Engineer: How does a small helical binder grip a site where nonpolar side chains lie among lysines? It has to cover the greasy surface while accommodating the charges around it. The target is a thioesterase superfamily protein from Oscillospiraceae.

Target sequence: MFKTKITVRYCEVDSMGVVHHSRYFPWFEVGRTEFFKTSGMSYREVEENDVLLPLLDCYCKFIKGAKYQDDVWIEVNLKKLGVAKCVFEYNVIRDDGELLATGYTTHGFTDRKFKPLNLLKKYPEIYACIKNLQSFNNEA

Starting binder: GKDKELFRIGDELESEGITLEDADKLEERMLEMIREADDLSPEEKEEEKDRYRDFLEEIREWKRENQ

Co-folded model of the target and the binder:
Amino acid sequence: MFKTKITVRYCEVDSMGVVHHSRYFPWFEVGRTEFFKTSGMSYREVEENDVLLPLLDCYCKFIKGAKYQDDVWIEVNLKKLGVAKCVFEYNVIRDDGELLATGYTTHGFTDRKFKPLNLLKKYPEIYACIKNLQSFNNEA
Amino acid sequence: GKDKELFRIGDELESEGITLEDADKLEERMLEMIREADDLSPEEKEEEKDRYRDFLEEIREWKRENQ
């Protein structure tokens, strides 16, 4: 899986030194943003073509807490690609190999009015770039 | 709403186990949505019909590839 490293910062922990659960979705976003660049287009480039990827749904299962100064890896994969939405999946893994969390995010393909698009029909080159993300698992 | 329904239709075409009967139902629903769009304002009508036609064409292509 594609992976991005994050070092837990002091502002991300609660009074017990444990990462607040709200930080996991920003971490997913960091991983997803870096992963998306490997498609050949950034999120910015997609948006410049009047295609938005709004979040439709998200989920995180908290398995074990991360602590201040832990180094964690955000693993990201494109689990599902449809013509109108896609699903990314995530693992949060500490440097020692411990699984800390898992989750997914679901994103729609919309115009600037947030109306659903058939991306394959309307923007086939963007769809092809996103589809390239599905082949990454064979080389990680 | 219709937006959520469009997201769902895209999903169903990619699902395992989808049948030609399922695709026929999706096609029928898209044709109904296109007809219902005639009730929208003149500004919205053609834009929504074009949007729905993209999904309808996707369903019809799936059916051609899977019959």

Analyst: The structures and binding outcomes here are all computed, and none is measured. At the start, binder helix 1 sets F7 against target L56, A84 and P116, while helix 3 sets F55 against A84, L117 and N118. Acidic binder residues pair with target K85, K115 and K121. Each variant is compared with the reference, the best design so far.

Engineer: What does E61→D do in binder helix 3?

Analyst: It is predicted to improve binding. Both side chains form a salt bridge with target K121, so the contacts don't explain the gain, though the shorter aspartate may have less flexibility to lose. This variant becomes the reference.

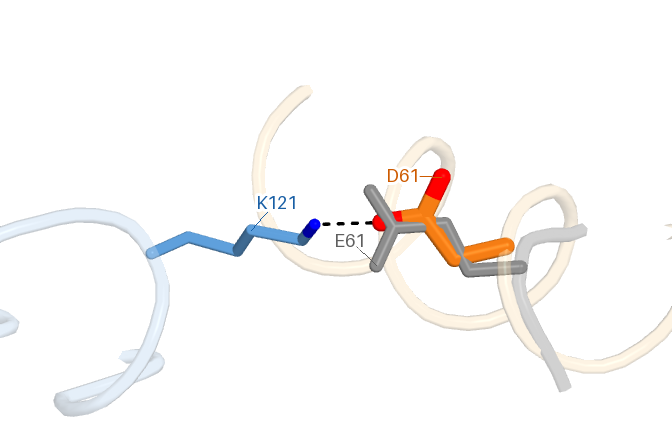
E61→D beside target K121, with the old side chain gray, the new one orange and target residues blue. These views use one predicted model apiece and draw its polar contacts as dashes; a bond that most other predictions lack is treated as absent in the text.

Engineer: And K2→R/F7→Y, in helix 1?

Analyst: The pair is computed to be favorable, and both edits carry forward. Neither K2 nor R2 steadily touches the target. Y7 keeps the ring's contacts with target L56, A84, G108 and P116 and adds K85, while binder R51 settles against P116. This comparison cannot apportion the credit.

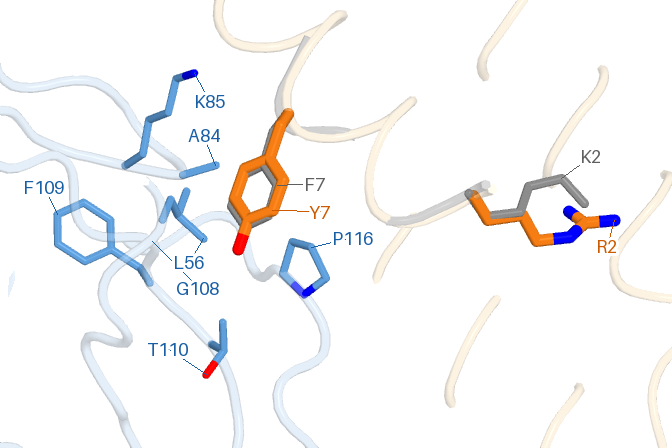
K2→R/F7→Y, with target L56, A84, K85, G108 and P116.

Engineer: How does E14→Y/E58→T fare?

Analyst: It is a poorer predicted binder, so the reference stands. In helix 1, Y14 still lies against target G82 and V83 but lacks the glutamate's hydrogen bond to the V83 backbone. In helix 3, T58 gives up V83 packing and the K121 salt bridge for a hydrogen bond to N118. Binder D11 also shifts its salt bridge from K85 to K80. Either edit could be responsible.

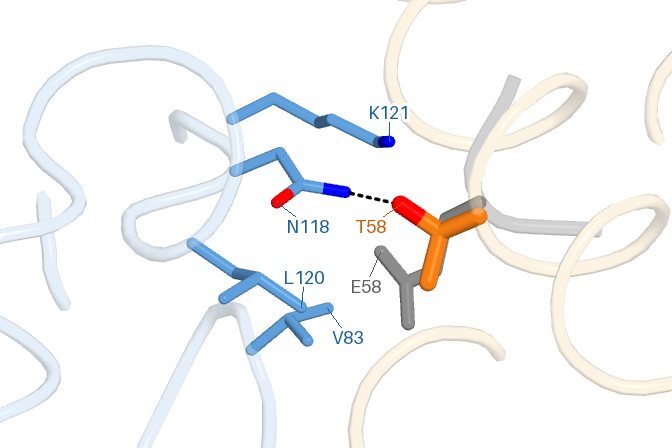
E58→T, with target V83, N118 and K121.

Engineer: What about G10→M/E58→S?

Analyst: This pair is predicted to boost binding and becomes the reference. G10 in helix 1 had no lasting contact, whereas M10 packs against target V83, as binder F55 now does. S58 trades its V83 and K121 contacts for a hydrogen bond to N118, which binder D54 also engages. Covering the nonpolar valine plausibly helps. Threonine made the same trade at 58, so that hydrogen bond alone is no guarantee.

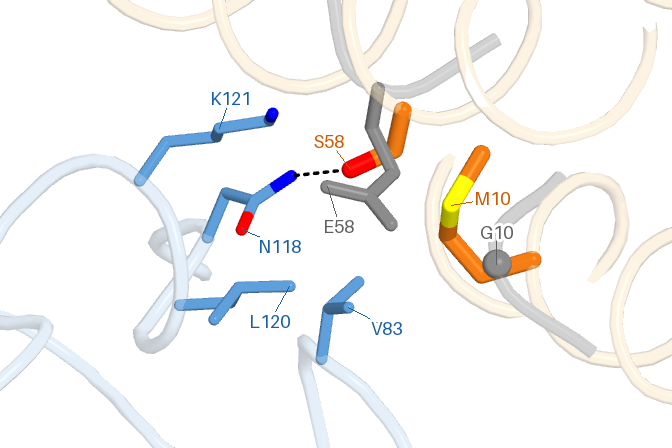
G10→M/E58→S, with target V83, N118 and K121.

Engineer: What happens with F55→W?

Analyst: Binding is far less likely, by the model. Tryptophan meets the same target residues as phenylalanine, V83, A84 and P116 through N118, but binder R51 loses its packing on P116. The larger ring may crowd a space that phenylalanine already fills. F55 stays.

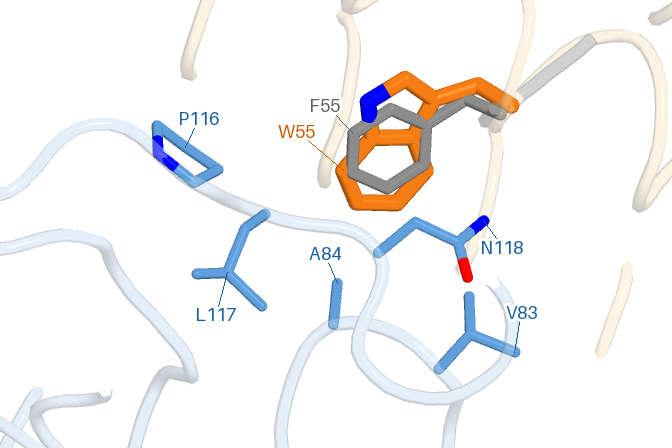
F55→W, with target V83, A84, P116, L117 and N118.

Engineer: And D11→I/E47→R?

Analyst: Together they are predicted to diminish binding, and neither is kept. I11 in helix 1 touches target K85 but cannot form the aspartate's salt bridge. In helix 3, E47 sat near the like-charged target D111, and R47 sits near the like-charged K113, exchanging one possible repulsion for another. Their separate effects are unresolved.

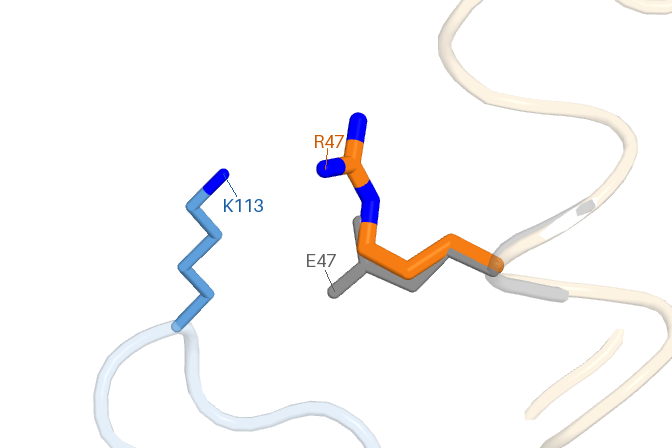
E47→R beside target K113.

Engineer: What does E57→D do in helix 3?

Analyst: Predicted binding is essentially unchanged. Aspartate still rests against target K121 but loses the salt bridge, perhaps at little cost because binder D61 also pairs with that lysine. The reference keeps E57.

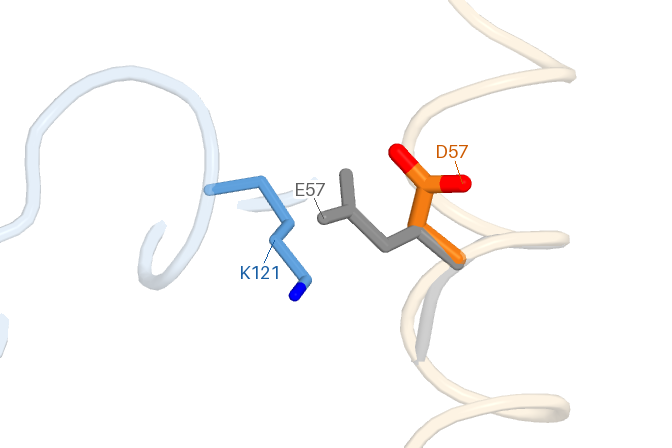
E57→D beside target K121.

Engineer: And the combination E48→D/E57→D?

Analyst: It is computed to be neutral and is not adopted. E48 in helix 3 only grazed target K115, and D48 has no steady contact. D57 again loses the K121 salt bridge, while binder E47 no longer sits close to target D111.

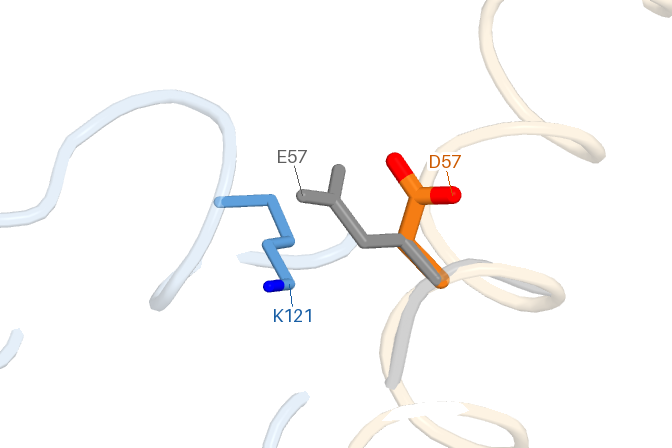
E57→D from the paired edits, with target K121.

Engineer: What about the reversal Y7→F?

Analyst: The model finds binding about equally likely. Phenylalanine retains target L56, A84, K85 and P116 and picks up G108. The hydroxyl thus appears dispensable here, which cautions against crediting it for the earlier gain. Y7 remains.

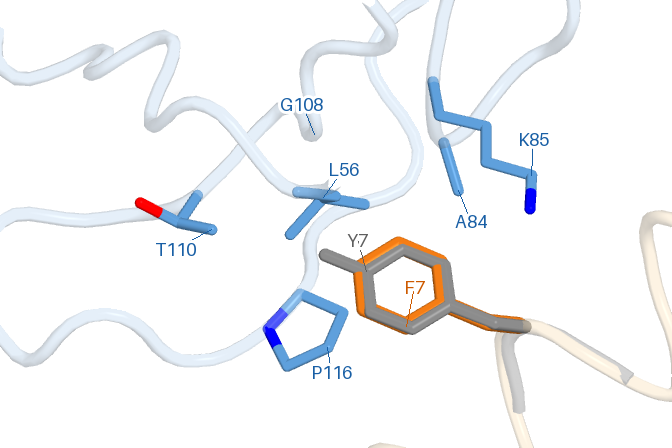
Y7→F, with target L56, A84, K85, G108 and P116.

Engineer: How does Y7→F/D11→L compare?

Analyst: It is a much poorer predicted binder and is set aside. L11 packs against target K85 without a salt bridge, and F7 no longer touches that lysine. Binder R51 and F55 also lose their packing on P116 and V83, respectively. Since Y7→F alone was neutral, D11→L is the likely cause, at least alongside F7. As with isoleucine, a hydrocarbon cannot balance the lysine's charge.

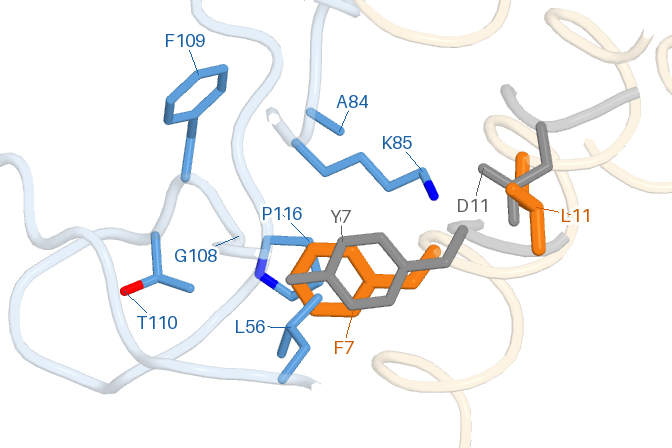
Y7→F/D11→L, with target L56, A84, K85, G108 and P116.

Engineer: And L6→Y, in helix 1?

Analyst: It is predicted to impair binding severely. Leucine only brushes target P116, whereas tyrosine packs against it, so the added contact doesn't account for the result. The bulky ring might disturb how the helices sit. L6 stays.

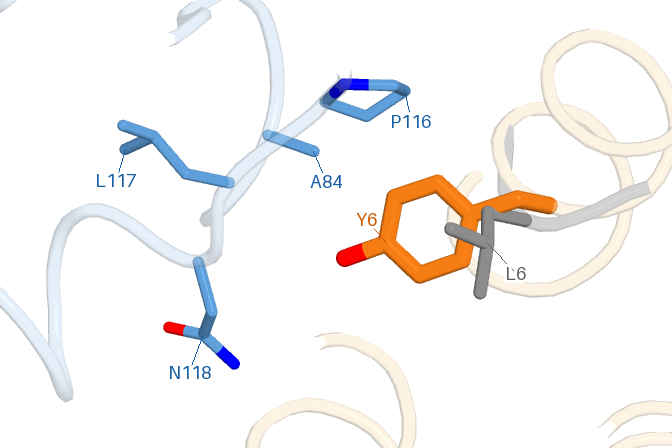
L6→Y, with target A84, P116, L117 and N118.

Engineer: What does the charge reversal D3→R do?

Analyst: It leaves predicted binding about where it was. R3 in helix 1 keeps the contact with target P116 but loses the K115 salt bridge. Binder E48 takes up that pairing, which may compensate, while R51 loses its packing on P116. D3 is retained.

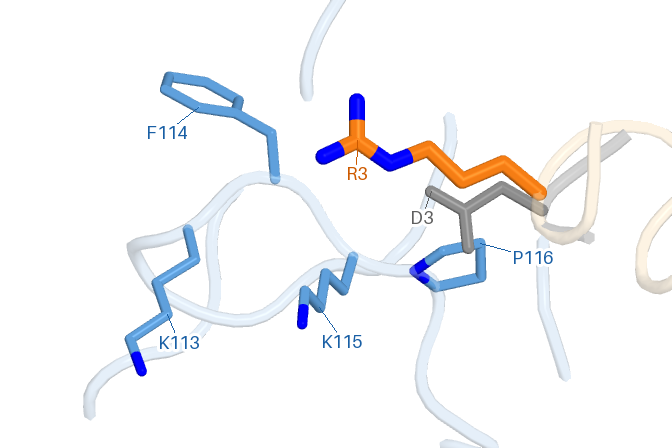
D3→R, with target K113 through P116.

Engineer: And E57→Q?

Analyst: The computed effect is negligible, so E57 stays. Glutamine lies against target K121 without a salt bridge, as aspartate did, again suggesting that this pairing is optional.

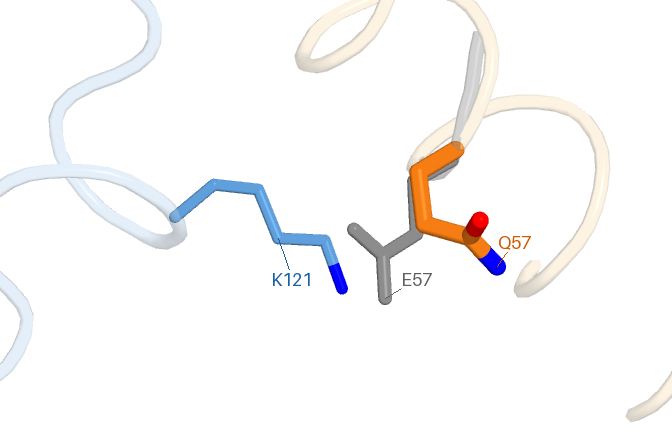
E57→Q beside target K121.

Engineer: What about E16→P/E57→D?

Analyst: This variant is neither a better nor a poorer predicted binder. Binder position 16 is in a loop and has no steady target contact with either side chain. D57 loses the K121 salt bridge as before, and binder Y7 gains target G108. Neither edit carries forward.

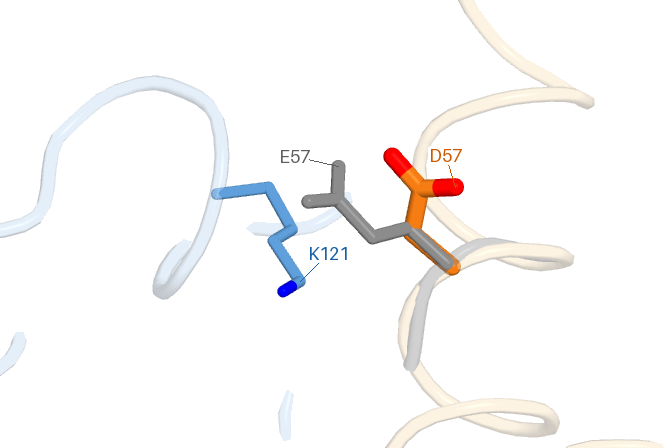
E57→D from the variant with E16→P, beside target K121.

Engineer: How does D54→Q fare in helix 3?

Analyst: Predicted binding holds steady, and D54 remains. Glutamine loses the packing against target N118 but keeps K121 and the hydrogen bond to N118. That bond uses the binder's backbone, which may explain the tolerance.

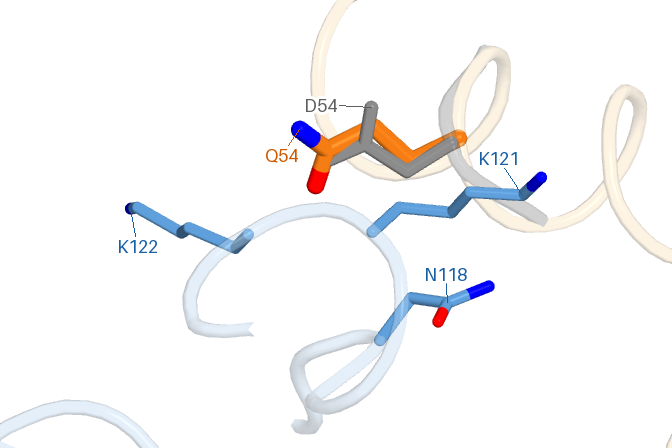
D54→Q, with target N118, K121 and K122.

Engineer: And D54→M?

Analyst: It is also computed to be neutral, leaving the reference in place. Methionine preserves the backbone hydrogen bond and the K121 contact, and exchanges packing on target N118 for K122. Binder Y7 gains G108. Position 54 apparently needs no charge.

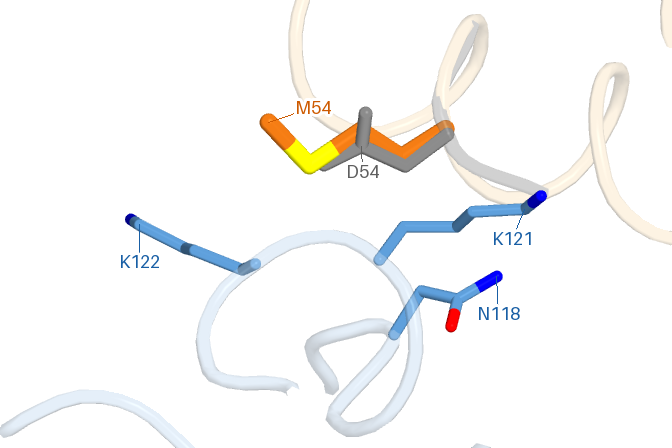
D54→M, with target N118, K121 and K122.

Engineer: Which design is best overall?

Analyst: The one carrying K2→R/F7→Y/G10→M/E58→S/E61→D. It is a far better predicted binder than the start, and its interface is modelled with confidence.

Final binder: GRDKELYRIMDELESEGITLEDADKLEERMLEMIREADDLSPEEKEEEKDRYRDFLESIRDWKRENQ

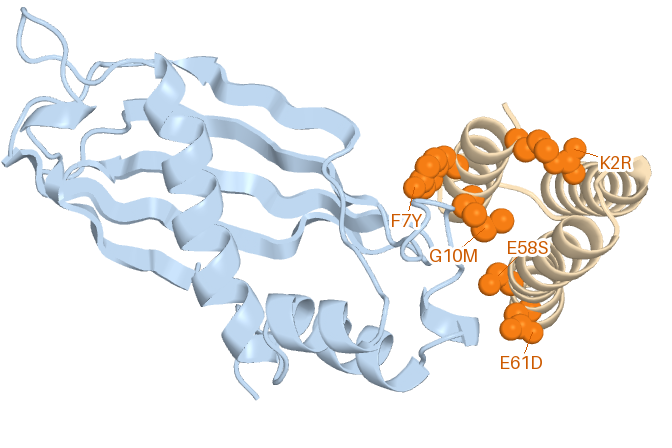
The final complex, with the target pale blue, the binder pale orange and side chains that differ from the start as orange spheres.

Engineer: So what does this target want from a binder?

Analyst: The predictions favor a closely fitted nonpolar center: tyrosine or phenylalanine at binder position 7 against target L56, A84 and P116, and phenylalanine at 55 against V83, A84 and L117. Methionine at 10 over V83 and serine at 58 bonding to N118 are favored as a pair.

Around that center, they favor aspartate at 11 for target K85, and aspartate over glutamate at 61 for K121. Binder E14 and R51 hydrogen-bond to the target backbone at V83 and P116, though neither was varied alone. Positions 3, 54 and 57 tolerate the substitutions tried. The predictions argue against tryptophan at 55, tyrosine at 6 and, on evidence from paired edits, a hydrocarbon side chain in place of the acid at 11.